# Fitting a nanobody to a Pseudomonas short-chain dehydrogenase

The surface this nanobody covers combines an exposed strand edge, a largely hydrophobic patch where strand meets helices, and a nearby arginine and tyrosine. It belongs to a Pseudomonas short-chain dehydrogenase, of which the sequence here may be a single domain.

Target sequence: MSDQVIPRYLPIDTYDAESPVLFINTQKELSDMAACAMHRFVVVRDLADTFSSLDLKGISDCDLTRITSAVHLLMREGCAILNVIQTRALQREEGFKTAL

Starting nanobody: QVQLVESGGGLVQPGGSLRLSCAASGFTFRDYEMNWVRQPPGKGLEWVSAIEQDEKTTYYADSVEGRFTIIRDNDKKMVYLQMTSLKTEDTAVYYCARVVPYDSSGGIVIMTPEGQGTQVTVSS

Here is the predicted structure of the unmutated complex.
């Protein structure tokens, strides 16, 4: 099983930008990283709750596109952070198995 | 008027050495972690090295560990990257960058090159 080394700073968005600006600090405490990801998911959940209680008859295609773009951004960032958390958790689990 | 001015790049043969310098101005230098990032030809930015505000705590990407040394001088507002055992894969434009929190948790940061960078070319 190969060891995977996570760089200290990992770019979040590599699809649309030649020069990424946002990076995950992969060495933050896991609780801080989890809070960072959870905040993004909570915002998306609260948006969904709001829309489930609204009358959507008057919503425009522009408004739908704006909302979808915001959700996509928040979910992309939250999932990128979760991927780092998952990688670190798997490395800890492999470390415990090796020490036994 | 945050300014980061990189210098010291050049053309070297594989196995050679270079020392990059970064002069900082326009911000309270000692309050920020400083980093080197690089952009290889046709690729995006990748992180190379970091040094904390204490001038002692350093970090390196796996690909450069053991070959590169980051140094900072808070009094002179300078960051350096001593590069040895250079490889063709190290060819890139090198930038220094400060780390700025993007959110309150610090899990995401902003690292935007402010200067023009300095070209390092490693070829025979």
């Amino acid at each position: 099983m190969s060891d995977q080394v996570i760089p200290r700073y990992l770019p979040i968005d590599t699809y649309d930008a030649e020069s990424p600006v946002l990076f995950i600090n992969t060495q933050k405490e896991l609780s801080d990283m989890a809070a960072c990801a959870m905040h993004r998911f909570v915002v998306v959940r609260d948006l969904a709750d709001t829309f489930s209680s609204l009358d959507l008859k008057g919503i425009s295609d522009c408004d739908l596109t704006r909302i979808t773009s915001a959700v996509h951004l928040l979910m992309r960032e939250g999932c990128a952070i979760l991927n780092v958390i998952q990688t670190r958790a798997l490395q800890r689990e492999e470390g415990f198995k090796t020490a036994l | 008027q945050v300014q980061l001015v990189e210098s010291g790049g050049g053309l070297v043969q594989p196995g050679g050495s270079l020392r990059l310098s970064c002069a900082a101005s326009g911000f309270t230098f000692r309050d920020y972690e400083m980093n080197w990032v690089r952009q290889p030809p046709g690729k995006g930015l990748e992180w190379v090295s970091a040094i904390e505000q204490d001038e002692k705590t350093t970090y390196y990407a796996d690909s450069v560990e053991g070959r590169f040394t980051i140094i900072r001088d808070n009094d002179k507002k300078m960051v350096y990257l001593q590069m040895t055992s250079l490889k063709t894969e190290d060819t890139a434009v090198y930038y220094c960058a400060r780390v700025v929190p993007y959110d309150s948790s610090g899990g995401i940061v902003i690292m935007t090159p402010e200067g023009q960078g300095t070209q390092v070319t490693v070829s025979s």

Numbering runs sequentially along each chain, without an antibody scheme. Binder residues Gly107, Val109 and Met111 form backbone hydrogen bonds with target Asn25, Phe23 and Val21, respectively, while binder Trp47 lies against target Pro7, Arg8 and Tyr9. Every structure and outcome here comes from computation rather than experiment.

## V99I and Y102F

What happens when two conservative substitutions, V99I and Y102F, arrive together? They are predicted to be neutral, and the starting design remains the current lead. Binder Ile99 rests on target Tyr9 as valine does, and Phe102 reaches target Leu22 without needing a hydroxyl.

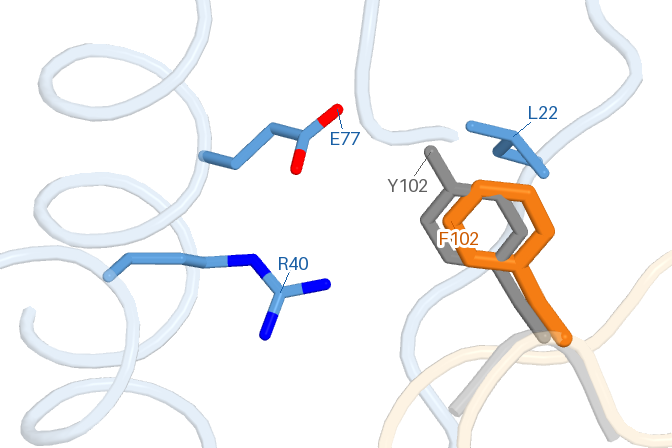
Y102F is shown near target Leu22, Arg40 and Glu77, with the old side chain gray, the new one orange and target residues blue. Only one of the repeated predictions is pictured each time, with dashes for its possible hydrogen bonds; the text goes by what most predictions agree on, which may be fewer bonds.

## G107I and T112Q

How does the added bulk of G107I and T112Q fare? This candidate ranks far higher and becomes the current lead. Binder Ile107 keeps the backbone bond to target Asn25 and now nestles against Lys28, Asp32, Met33, Cys36 and Ile81. Binder Gln112 settles on target Val21, which threonine only grazes. Filling the space beside glycine plausibly matters most, though the pairing leaves the credit unresolved.

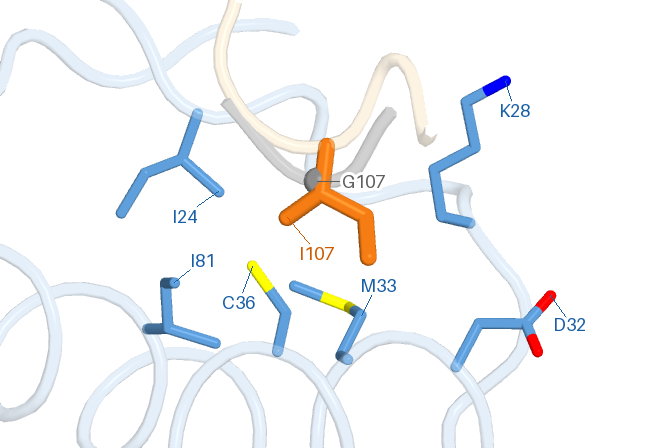
G107I is shown among target Ile24, Lys28, Asp32, Met33, Cys36 and Ile81.

## V109S

What does V109S, from nonpolar to polar, do? It is predicted to impair binding and is dropped. Binder Ser109 preserves the backbone bond to target Phe23 but gives up valine's contact with Tyr9 and Phe23. These aromatic residues appear to need a hydrophobic partner as well as backbone pairing.

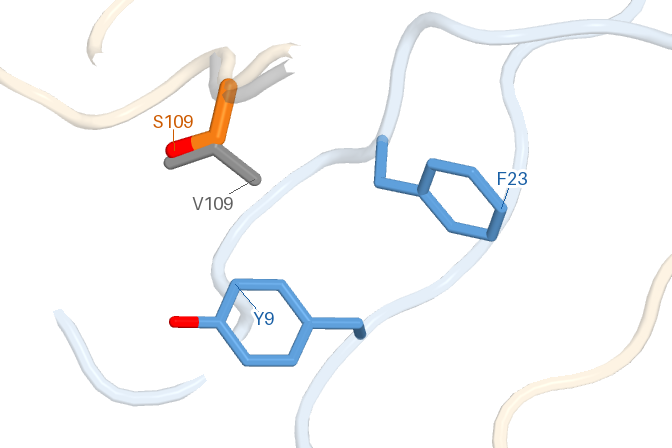
V109S is shown beside target Tyr9 and Phe23.

## I107R

What follows from the long, charged side chain of I107R? The candidate ranks far lower, so isoleucine stays. Binder Arg107 cannot be placed reliably, leaving its contacts unknown. A reasonable inference is that arginine is too large or too polar for the space beside target Met33, Cys36 and Ile81.

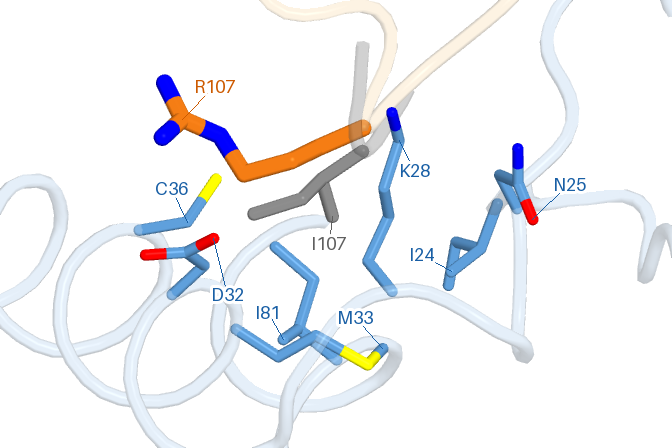
I107R is shown with target Ile24, Asn25, Lys28, Asp32, Met33, Cys36 and Ile81.

## Y59E and M111I

Where does a candidate with Y59E and M111I land? It ranks about level with the current lead, which stands. Binder Glu59 still leans on target Arg8. Binder Ile111 covers target Tyr9 and Phe23 and keeps the backbone bond to Val21, suggesting that another aliphatic residue can do methionine's job.

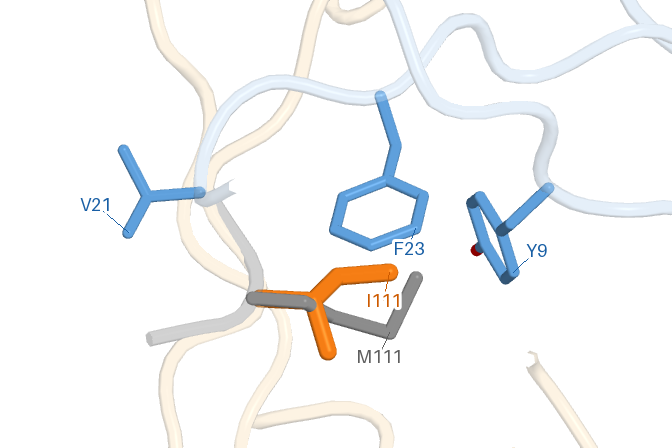
M111I is shown beside target Tyr9, Val21 and Phe23.

## Y102S and I110S

What if Y102S and I110S shrink two side chains at once? The ranking hardly moves, and neither is kept. Binder Ser102 loses tyrosine's hydrogen bond to target Glu77 and most of its contact with Leu22, while binder position 110 is peripheral either way. The salt bridge from binder Asp103 to target Arg40 also disappears. The contacts do not explain why these losses are tolerated.

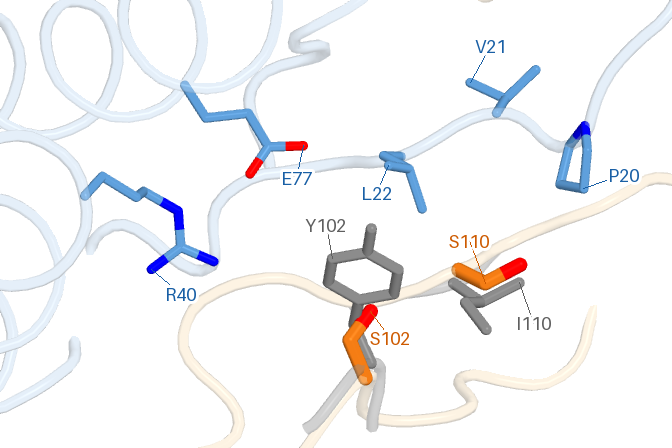
Y102S and I110S are shown with target Pro20, Val21, Leu22, Arg40 and Glu77.

## Y59N

How does Y59N, an amide in place of a ring, compare? It is predicted to be neutral and is not carried forward. Binder Asn59 hydrogen-bonds to target Arg8 instead of resting against it, and binder Glu52 gains a salt bridge to the same arginine. The exchanged interactions may be of similar worth.

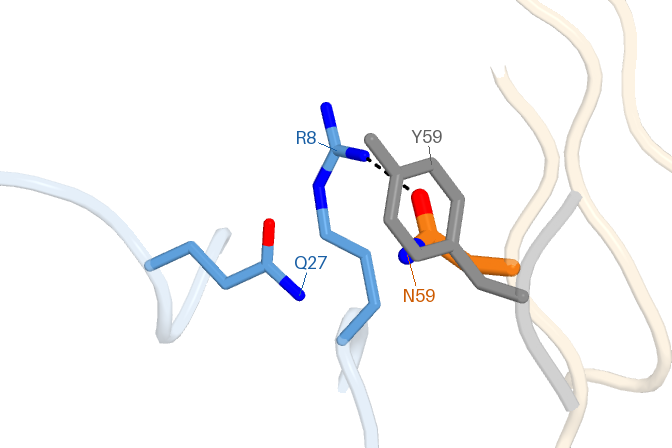
Y59N is shown near target Arg8 and Gln27.

## V99W and Y102F

What comes of pairing V99W with Y102F? The candidate underperforms in silico and is set aside. Binder Trp99 adds a hydrogen bond to target Tyr9, but binder Phe102 cannot make the current lead's bond to target Glu77, and binder Trp47 loses touch with target Pro7. Tryptophan's bulk, the missing hydroxyl or both could be responsible.

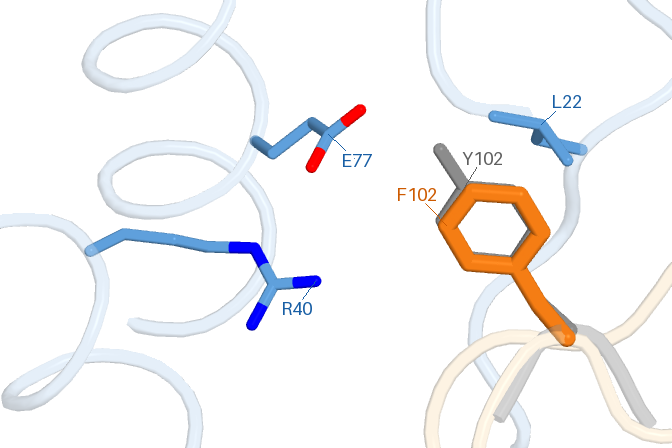
Y102F is shown with target Leu22, Arg40 and Glu77.

## S105G and G106A

How do the small neighboring substitutions S105G and G106A fare? Together they are predicted to improve binding, and both enter the current lead. These binder positions only skim the target around Lys28, before and after. Elsewhere, binder Tyr102 settles against target Glu77, while binder Asp103 loses its salt bridge to target Arg40. Direct contacts explain little, though moving the glycine may let the loop bend more comfortably.

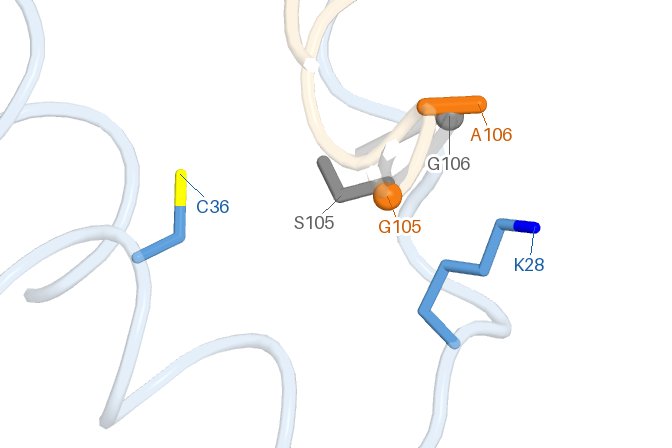
S105G and G106A are shown near target Lys28 and Cys36.

## Y59E

What does Y59E do on its own? It ranks about the same, leaving the current lead in place. Binder Glu59 adds a salt bridge to target Arg8 and a hydrogen bond to Gln27, and binder Glu33 also pairs with that arginine. Surface polar contacts compete with water, which may be why they bring no clear gain.

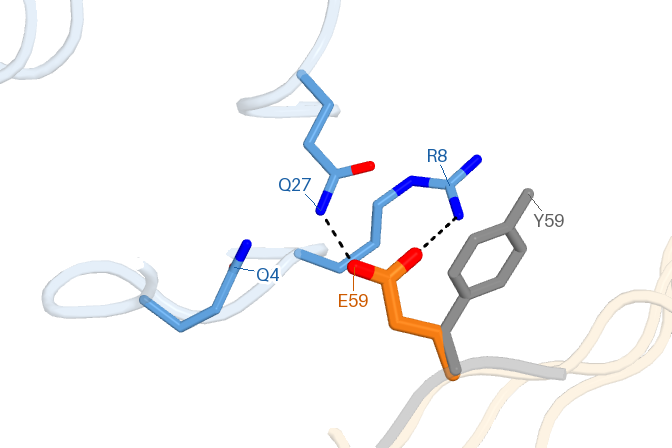
Y59E is shown with target Gln4, Arg8 and Gln27.

## I107Q

How does I107Q, polar but uncharged, compare? It is predicted to be deleterious and is not kept. Binder Gln107 retains the backbone bond and most of isoleucine's neighbors but loses target Ile81. A new hydrogen bond from the binder's Gly105 backbone to target Lys28 apparently fails to compensate. Like the arginine result, this suggests a site that prefers a hydrophobic occupant.

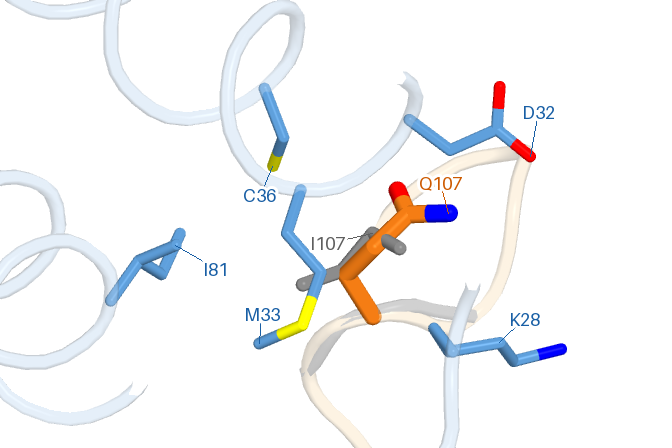
I107Q is shown among target Lys28, Asp32, Met33, Cys36 and Ile81.

## Y102E and M111F

What happens when Y102E adds a charge and M111F adds a ring? The candidate ranks far worse and is discarded. Binder Glu102 forms a salt bridge with target Arg40 but leaves Leu22 and sits near the like charge of Glu77. Binder Phe111 still contacts target Tyr9 and Phe23, yet the backbone bond to Val21 is gone. Repulsion and disrupted strand pairing are both plausible causes.

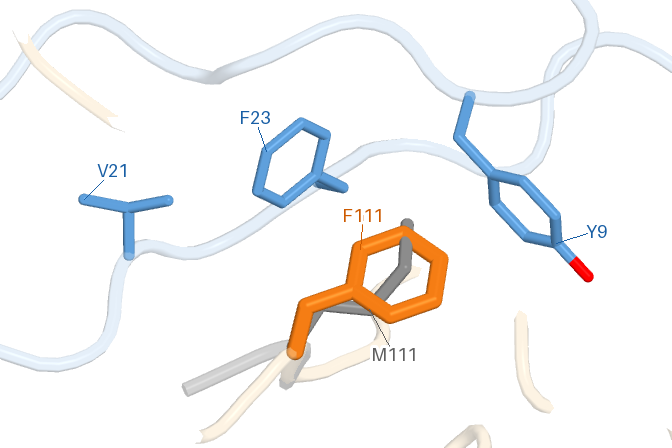
M111F is shown beside target Tyr9, Val21 and Phe23.

## Y59N and A106V

Where does Y59N combined with A106V rank? It roughly ties with the current lead, so neither substitution is adopted. Binder Asn59 again trades surface contact with target Arg8 for a hydrogen bond. Binder Val106, like alanine, merely brushes target Asn25 and Lys28.

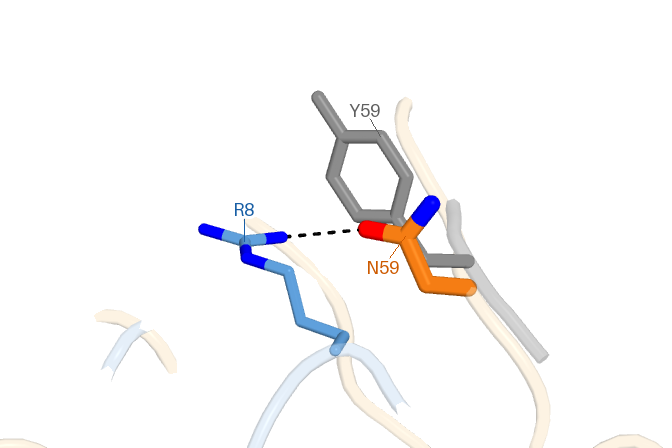
Y59N is shown beside target Arg8.

## A106K

What does the positive charge of A106K bring? The predicted effect is neutral, and alanine stays. Binder Lys106 makes only glancing contact with target Asn25 and Lys28, so this side chain seems to lie largely outside the interface.

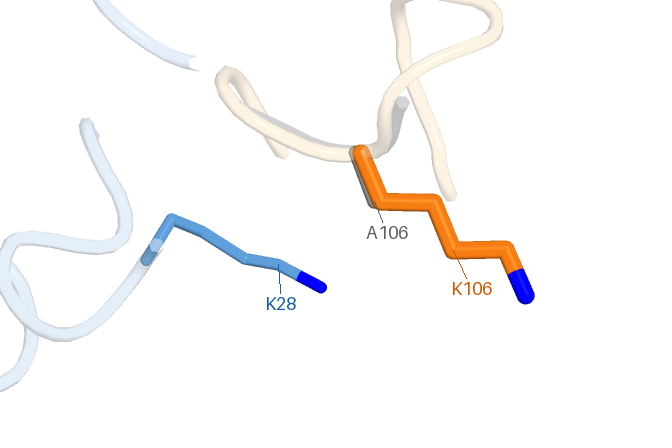
A106K is shown near target Lys28.

## Y102S

How does Y102S fare alone? It ranks lower, and tyrosine is retained. Binder Ser102 makes no consistent contact, whereas tyrosine lies against target Leu22 and Glu77 and hydrogen-bonds to the latter. The earlier neutral result includes I110S and precedes the substitutions at binder positions 105 and 106, so the ring's value may depend on the surrounding loop.

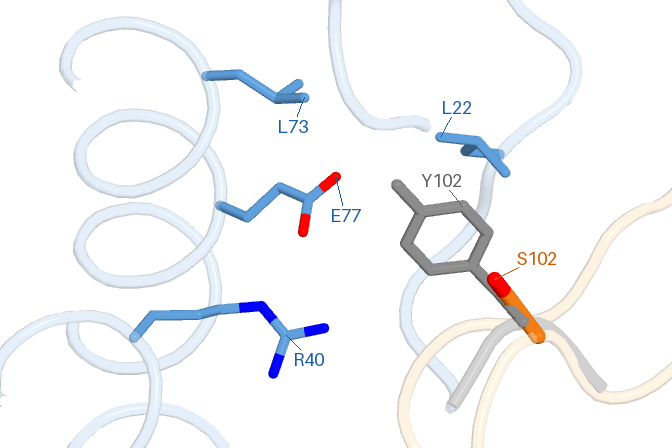
Y102S is shown with target Leu22, Arg40, Leu73 and Glu77.

## E52K

What does the charge reversal E52K do? It is predicted to be beneficial and joins the current lead. Binder Glu52 scarcely reaches target Arg8 at this stage, and Lys52 has no lasting target contact. The gains lie elsewhere: binder Asp103 meets target Cys36, binder Ile110 meets target Pro20, and binder Gln112 hydrogen-bonds to the backbone of target Val21. How lysine would cause these shifts is unclear.

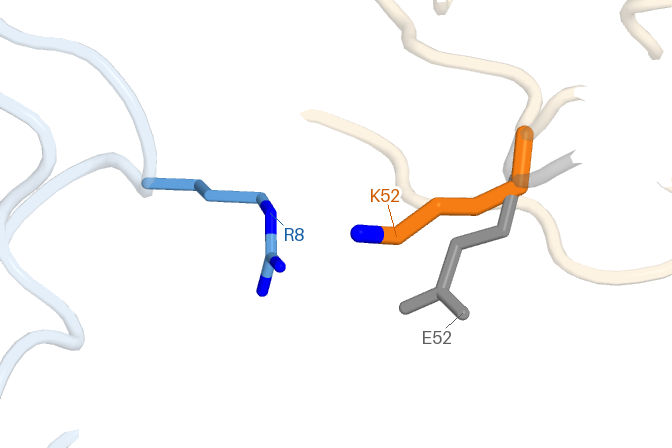
E52K is shown near target Arg8.

## The resulting design

The best design carries E52K, S105G, G106A, G107I and T112Q. It far outperforms the starting nanobody in silico, and its interface is modelled with confidence.

Final sequence: QVQLVESGGGLVQPGGSLRLSCAASGFTFRDYEMNWVRQPPGKGLEWVSAIKQDEKTTYYADSVEGRFTIIRDNDKKMVYLQMTSLKTEDTAVYYCARVVPYDSGAIIVIMQPEGQGTQVTVSS

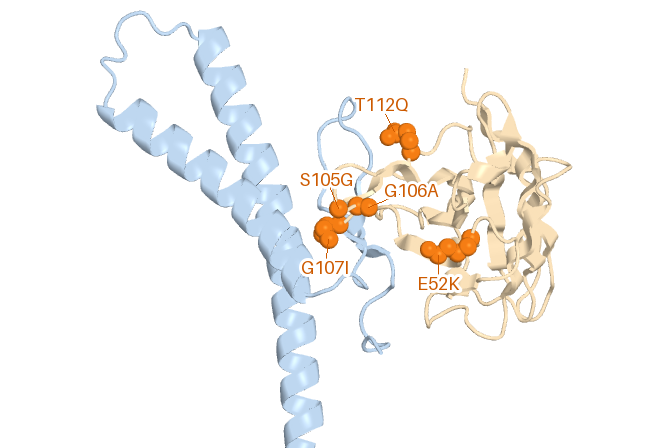
The whole final complex is shown with the target pale blue, the binder pale orange and the side chains that differ from the start as orange spheres.

## What this target wants from a binder

The predictions favor backbone pairing from binder positions 107, 109 and 111 to target Asn25, Phe23 and Val21, reinforced by hydrophobic side chains. Isoleucine suits 107, against target Met33, Cys36 and Ile81. Valine at 109 and methionine or probably isoleucine at 111 cover target Tyr9 and Phe23. Binder Ile108 and Trp47 extend the nonpolar contact, though neither is varied here.

Around this core, the favored binder has tyrosine at 102, spanning target Leu22 and Glu77, and glutamine at 112, on target Val21. Its Lys52 and its Gly105 and Ala106 pair appear to help indirectly. Binder positions 59 and 106 tolerate several side chains, and extra salt bridges to target Arg8 bring no clear predicted gain.

The predictions disfavor polar or charged residues at binder position 107 and serine at 109. Less certainly, because they come from paired substitutions, they also argue against tryptophan at 99, glutamate at 102 and phenylalanine at 111.